# Antibody Fv designs against a Chloroflexota monooxygenase

The target is an antibiotic biosynthesis monooxygenase from Chloroflexota, possibly a single domain of the full protein. The site spans loops, neighbouring strands and a helical surface, and mixes hydrophobic and charged side chains.

Target sequence: MPAYGCYVKFTTQPGQRDALVEHLLSAAAFIEKAAGCELYIINTSPTEPESVWVTEVWRSQEEHDASLTIEGAQAAIKQVLPLLAGSPEKIDVLPVGGKGLSLA

Starting Fv: VH: QVQLVQSGAEVKKPGASVKVSCKASGYIFTNSAIHWVRQAPGQRLEWMGWIALKKDKTRYSQKFQDRVTITRDTSTTTAYMELSSLRSEDTAVYYCALTWTENGPVIFYIWGQGTMVTVSS VL: DIVMTQSPDSLAVSLGERATINCKSSQSIREDYLGANNLAWYQQKPGQPPNLLIYWESVRESGVPDRFSGSGSGTDFTLTISSLQAEDVAVYYCHQGSSEPYTFGGGTKVEIK

Backbone model:
Amino acid sequence: MPAYGCYVKFTTQPGQRDALVEHLLSAAAFIEKAAGCELYIINTSPTEPESVWVTEVWRSQEEHDASLTIEGAQAAIKQVLPLLAGSPEKIDVLPVGGKGLSLA
Amino acid sequence: QVQLVQSGAEVKKPGASVKVSCKASGYIFTNSAIHWVRQAPGQRLEWMGWIALKKDKTRYSQKFQDRVTITRDTSTTTAYMELSSLRSEDTAVYYCALTWTENGPVIFYIWGQGTMVTVSS
Amino acid sequence: DIVMTQSPDSLAVSLGERATINCKSSQSIREDYLGANNLAWYQQKPGQPPNLLIYWESVRESGVPDRFSGSGSGTDFTLTISSLQAEDVAVYYCHQGSSEPYTFGGGTKVEIK
């Protein structure tokens, strides 16, 4: 199965950027136990104080999608929704290699 | 706290144009947008289009794209909606509404007070 | 266009009783990253602009009393007022913010029986 990656931009409601970062960092610790996650980096924007970017790489898109069904995932999503100003913007990519990745 | 204040009621004849203003006050995010939504008497709300307040980006509903122009003045944080070739069925209350992002989903967090536009001969 | 169909058109409910409003979208309004539905509910009292009650199907906007709740399954959505108060007399609209043109339901007028 091909590796799956995405760049995800969250835009928060006023004053909620740091709260979202806190939730995403907690999710990153939890996602370490999820099958197939190779990279999950939370970034803030130097120019847009309401924006948070996540860089993800998964062994497959199927494993990424399955992570939404692990115990606690839906409850975590429910905690994030009130912080968001809109849908996350997602760009799908197919990782082919590079430094920092161990795509087996 | 963000507030949206609209210009006053208008009475117009068929064939004329109307321009409604919507001034945003308070803190406005880089990605914020103003949407225009109208409501004819006894009818559902109808989305017309939107403009980003700090970027050069505008979208129109296909229904209105030939007659509506949405503009903004970044120095005053004011959006404008101009509807041309007015007909009696354009009689409605015109609302501006704010989203925190220009990209969906569209959730109208804050609404202006509304501007009644009456089109009659 | 995504058609939002509300039922009933009007509803008379005794004070303190439950009011239930239904809304159906003609196609999916789920965003593709979190799987959340882009559904909002607005309250509109006579002579006033709409006021946001619920977004993301079930998230209550700040300051909205907890007697208001939203739920849904698939393309079917529900606004519930668990104990109707006099100030809840209004027209309620569902709204999809998923794809242009963004569309509202036809509204449900709630009255005291």

All structures and binding effects described here are computed, and none has been measured. Numbering is sequential along each chain, with no antibody scheme applied. Binder residues are marked heavy or light, and unmarked residues belong to the target. Each candidate is built from the template, the best design so far, and compared with it.

## Heavy CDR3 and the light-chain loops

The first candidate carries heavy Trp100Met, and its predicted effect is neutral. The tryptophan lies against target Gln13, Pro14 and Ala85, and methionine keeps Pro14 and Ala85 while letting go of Gln13. A flexible hydrophobic chain seems an adequate substitute for the indole here. The template is unchanged.

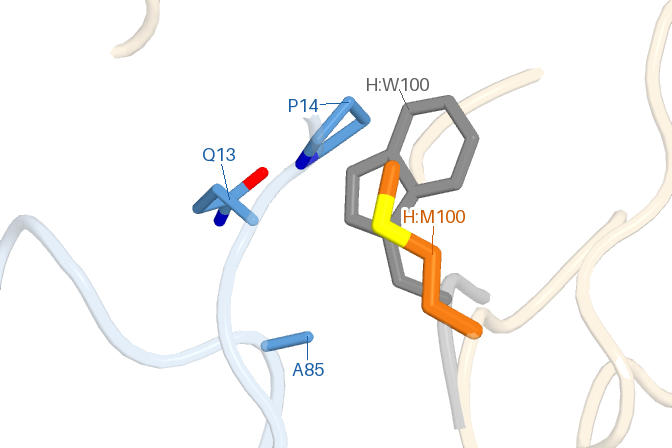
Heavy Trp100Met beside Gln13, Pro14 and Ala85, with the old side chain in gray, the new one in orange and target residues in blue. Each close-up shows one of several predicted models, with close polar atoms joined by dashes; a bond that most other predictions lack is treated as absent in the text.

For light Leu34Ile/Val59Thr, the predicted effect is strongly negative. In the template, light Leu34 rests on Ile77 and Pro88, and light Val59 on Leu81 and Pro82. The candidate cannot be placed reliably on the target, so its contacts are unknown. Moving a branch closer to the backbone or adding a hydroxyl could each disturb this hydrophobic surface, but the swaps cannot be separated. Both are dropped.

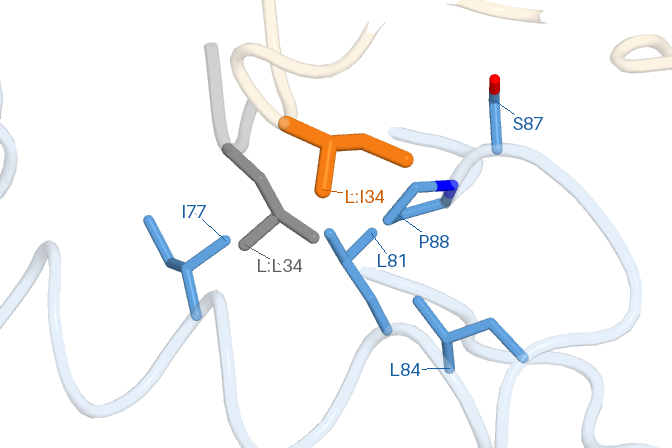
Light Leu34Ile with target Ile77, Leu81, Leu84, Ser87 and Pro88.

## The Pro14 and Glu50 loops

Heavy Tyr27Phe, in CDR1, has essentially no predicted effect. The tyrosine only grazes Pro49, and phenylalanine makes no lasting contact, so the hydroxyl appears to have little to do in this arrangement. The swap is not kept.

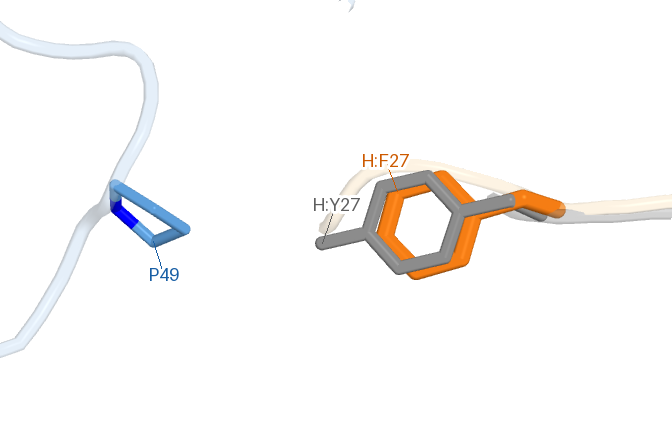
Heavy Tyr27Phe near target Pro49.

With heavy Phe29Ser, the predicted effect is positive. The phenylalanine covers Gln13, Pro14 and Glu50, whereas serine just brushes Glu50. Heavy Tyr27 now settles against Pro14 and hydrogen-bonds to Glu50, although heavy Trp100 loses Pro14 and heavy Tyr109 loses Gln13. Removing the bulky ring plausibly makes room for a neighbour that can pair with the carboxylate. This candidate becomes the template.

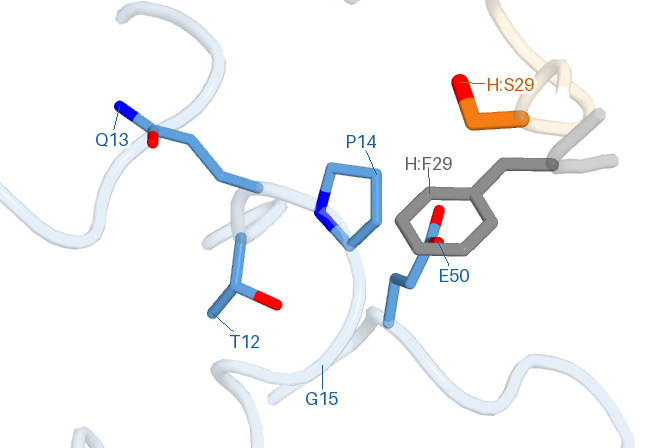
Heavy Phe29Ser with target Gln13, Pro14 and Glu50.

Heavy Trp100Phe/Gly104Pro, both in CDR3, has a positive predicted effect. The smaller ring at heavy 100 keeps Gln13 and trades Ala85 for Pro14. Heavy Pro104 only skims Ser87, much as the glycine skims Gly86 and Ser87. Heavy CDR1 also engages more closely, with heavy Tyr27 and heavy Ser29 against Glu50 and heavy Thr30 against Glu48, while light Tyr33 loses its hydrogen bond to Glu56. A better ring fit or a stiffer loop could be responsible. Both swaps enter the template.

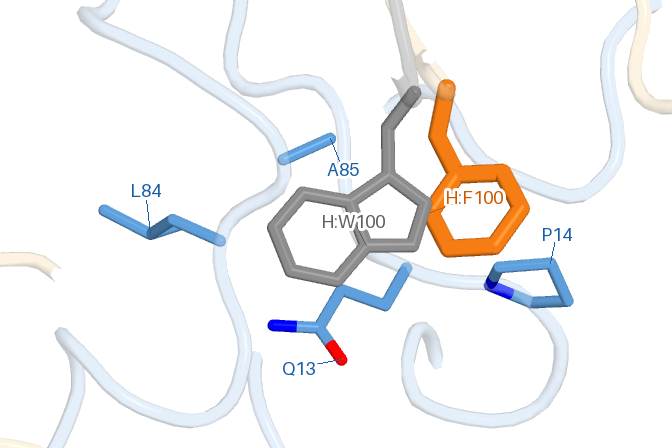
Heavy Trp100Phe with target Gln13, Pro14, Leu84 and Ala85.

Combining heavy Phe100Ser with light Tyr55His gives a strongly negative predicted effect. Serine hydrogen-bonds to Gln13 but gives up the ring's packing against Gln13 and Pro14. Light Tyr55, a framework residue, hydrogen-bonds to Gln13 and the Pro82 backbone, and the shorter histidine holds neither. Heavy Ser29 and heavy Thr30 also slip off their glutamates. Either swap could account for the loss, and the template stands.

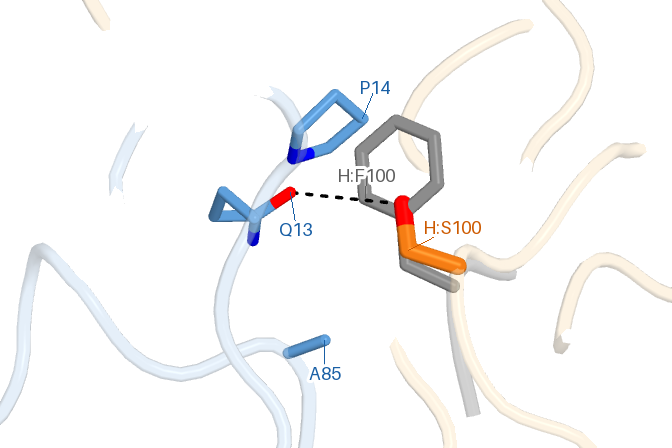
Heavy Phe100Ser with target Gln13, Pro14 and Ala85.

The predicted effect of heavy Tyr27Lys/Phe100Trp is negative. Lysine might be expected to pair with Glu50, yet it finds no stable partner, and the tyrosine's packing and hydrogen bond are gone. Tryptophan returns to Gln13 and Ala85, leaving Pro14 without either ring. That exposure may matter, though neither swap is isolated. The pair is discarded.

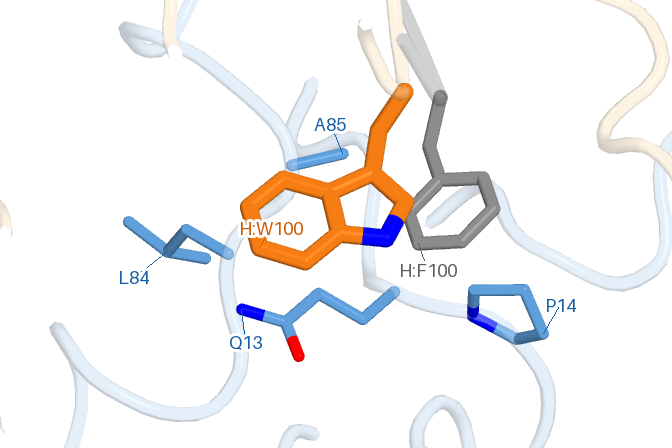
Heavy Phe100Trp with target Gln13, Pro14, Leu84 and Ala85.

## Light CDR1 and the heavy-chain aromatics

Light Arg30Ile is neutral in its predicted effect. Neither side chain stays in contact with the target, which probably explains why removing the charge matters so little. Light Leu34 picks up Leu84 with no clear benefit, and the template keeps its arginine.

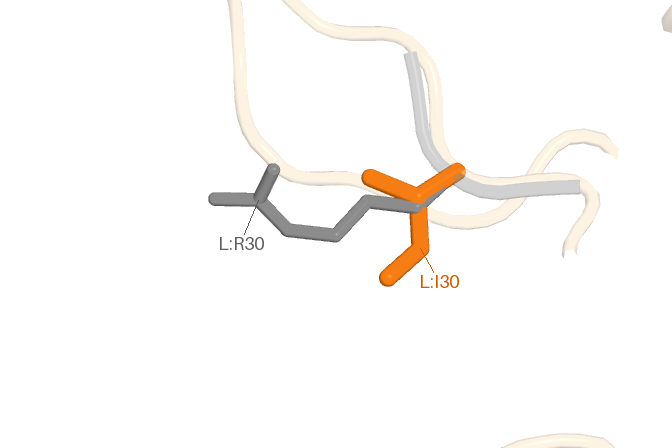
Light Arg30Ile, with no target residue close enough to be drawn.

Heavy Phe100Ile together with light Ala36Glu has a strongly negative predicted effect. Isoleucine meets Gln13 and Ala85 but leaves Pro14. Glutamate keeps the alanine's contact with Leu81, reaches Ile77 and forms a salt bridge with Lys78. Meanwhile, light Tyr55 loses its bond to the Pro82 backbone, and heavy CDR1 loosens. A carboxylate among hydrophobic side chains may cost more than the salt bridge returns, but the lost ring is an equally possible cause. Neither swap is retained.

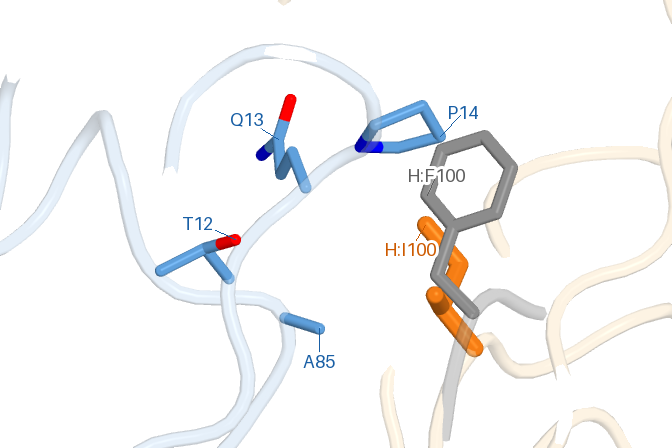
Heavy Phe100Ile with target Thr12, Gln13, Pro14 and Ala85.

Heavy Tyr27Phe comes up again on the present template, and the predicted effect is negative. Phenylalanine still covers Pro14 but loses both the hydrogen bond and the packing with Glu50, and heavy Thr30 leaves Glu48. The hydroxyl was dispensable in the starting design, but it appears useful now that it reaches the glutamate. Tyrosine stays.

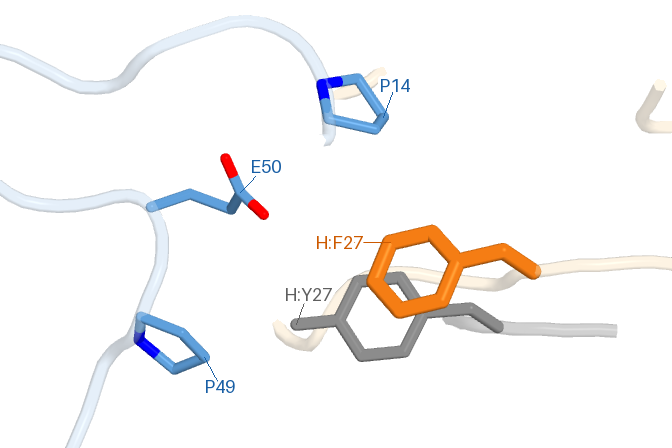
Heavy Tyr27Phe with target Pro14, Pro49 and Glu50.

A candidate with heavy Tyr27His and light Leu34Ile shows a strongly negative predicted effect. Histidine preserves the hydrogen bond and packing with Glu50 but misses Pro14. Isoleucine keeps Pro88 and shifts from Ile77 to Leu81. Both candidates with light Leu34Ile have fared poorly, which suggests that leucine's shape matters, although that swap has not been tested alone. The template is unchanged.

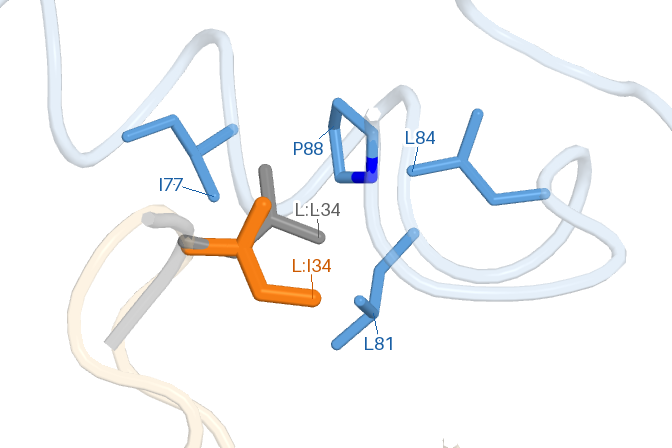
Light Leu34Ile with target Ile77, Leu81, Leu84 and Pro88.

## The Gly86 to Lys90 stretch and the acidic loop

For heavy Pro105Gly, the predicted effect is positive. Proline presses against Gly86 and Ser87, while glycine sits only lightly beside Ala85, Gly86 and Ser87. New contacts appear elsewhere: heavy Asn31 meets Thr11, heavy Lys55 forms a salt bridge with Glu48, and light Tyr33 regains its bond to Glu56. Heavy Phe100 loses Gln13. A more flexible backbone next to heavy Pro104 may let the whole Fv seat better. This is the new template.

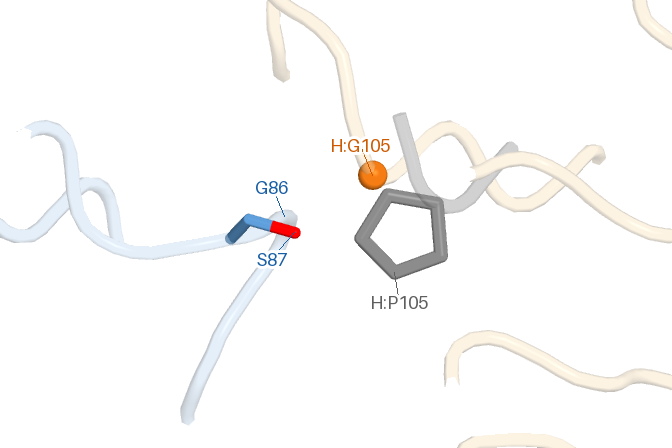
Heavy Pro105Gly with target Gly86 and Ser87.

Heavy Tyr27His alone leaves the predicted binding about the same. Histidine keeps none of the tyrosine's contacts with Pro14 and Glu50, and heavy Ser29 and heavy Thr30 lose their partners too. The contacts do not explain why this is tolerated. The result adds to the suspicion of light Leu34Ile in the earlier pair, though the template differs. The swap is not adopted.

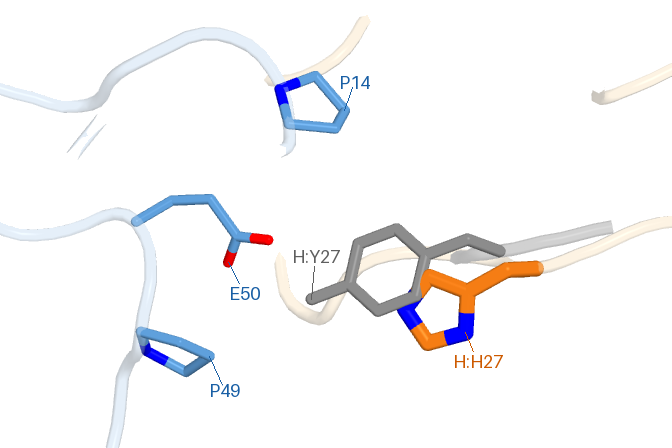
Heavy Tyr27His with target Pro14, Pro49 and Glu50.

Heavy Asn103Arg paired with light Tyr33Val produces a neutral predicted effect. Arginine replaces the asparagine's hydrogen bond to Glu89 with a salt bridge. Valine keeps Pro88 and Lys90 but cannot reach Val8, Phe10 or Glu56. Light Leu34 picks up Phe10, while heavy Lys55 loses its salt bridge. Gains and losses may cancel, or both swaps may matter little. The template stands.

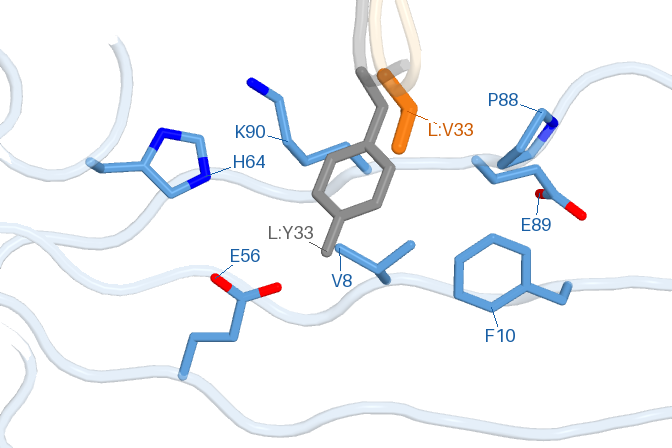
Light Tyr33Val with target Val8, Phe10, Glu56, Pro88 and Lys90.

With light Tyr33Leu, the predicted effect is also neutral. Like valine, leucine holds Pro88 and Lys90 and gives up Val8, Phe10 and the Glu56 hydrogen bond, while heavy Phe100 regains Gln13. The tyrosine's longer reach thus seems less important than its contacts suggest. This swap is not carried forward.

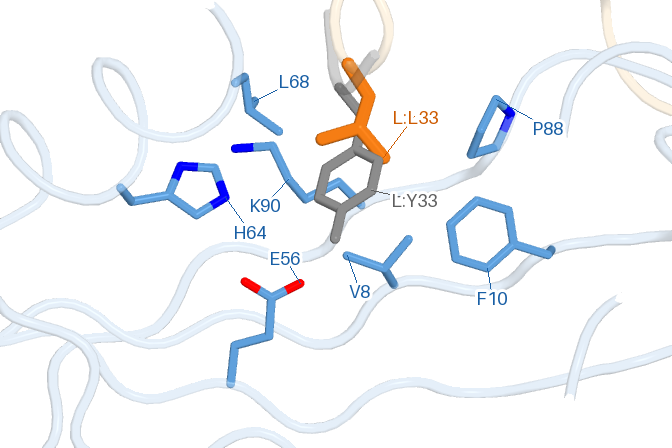
Light Tyr33Leu with target Val8, Phe10, Glu56, Pro88 and Lys90.

## The whole interface

The best design carries heavy Phe29Ser/Trp100Phe/Gly104Pro/Pro105Gly and the original light chain. Its predicted binding is far better than that of the starting Fv, and its interface is modelled with confidence.

Final Fv: VH: QVQLVQSGAEVKKPGASVKVSCKASGYISTNSAIHWVRQAPGQRLEWMGWIALKKDKTRYSQKFQDRVTITRDTSTTTAYMELSSLRSEDTAVYYCALTFTENPGVIFYIWGQGTMVTVSS VL: DIVMTQSPDSLAVSLGERATINCKSSQSIREDYLGANNLAWYQQKPGQPPNLLIYWESVRESGVPDRFSGSGSGTDFTLTISSLQAEDVAVYYCHQGSSEPYTFGGGTKVEIK

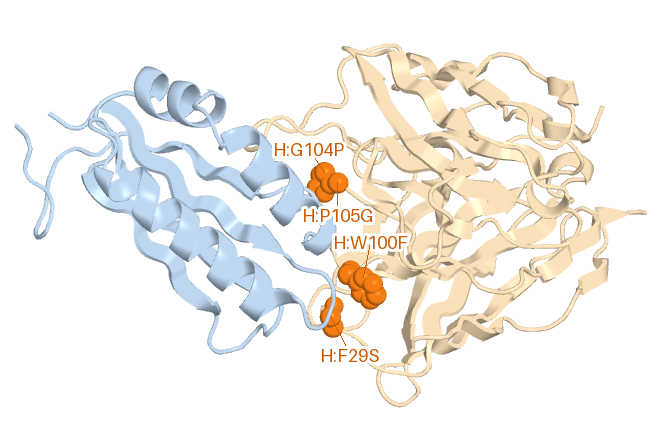
The final complex, with the target in pale blue, the binder in pale orange and side chains that differ from the start as orange spheres.

Around Pro14 and Glu50, the predictions favor a small residue at heavy 29 and tyrosine at heavy 27, whose ring covers the proline while its hydroxyl meets the glutamate. Histidine is tolerated at heavy 27 in the final design. Phenylalanine at heavy 100 with proline at heavy 104 is favored as a pair, and so is a following glycine at heavy 105. In that arrangement, the heavy Pro104 backbone bonds to Ser87, heavy Asn103 to Glu89, and heavy Lys55 pairs with Glu48.

Along Ile77, Leu81, Pro82 and Pro88, the predictions favor keeping the nonpolar side chains of light Leu34, light Ala36, light Trp56 and light Val59. Light Tyr55 and heavy Tyr109 supply hydrogen bonds to Gln13 and the target backbone. Light 33 accepts a smaller hydrophobic residue, and light 30 lies outside the interface.

The swaps to avoid, each disfavored only as part of a pair, are isoleucine at light 34, glutamate at light 36, histidine at light 55, threonine at light 59, lysine at heavy 27, and serine or isoleucine at heavy 100. On this target, an added salt bridge does not guarantee better predicted binding, while trimming a side chain can help when other residues gain contacts.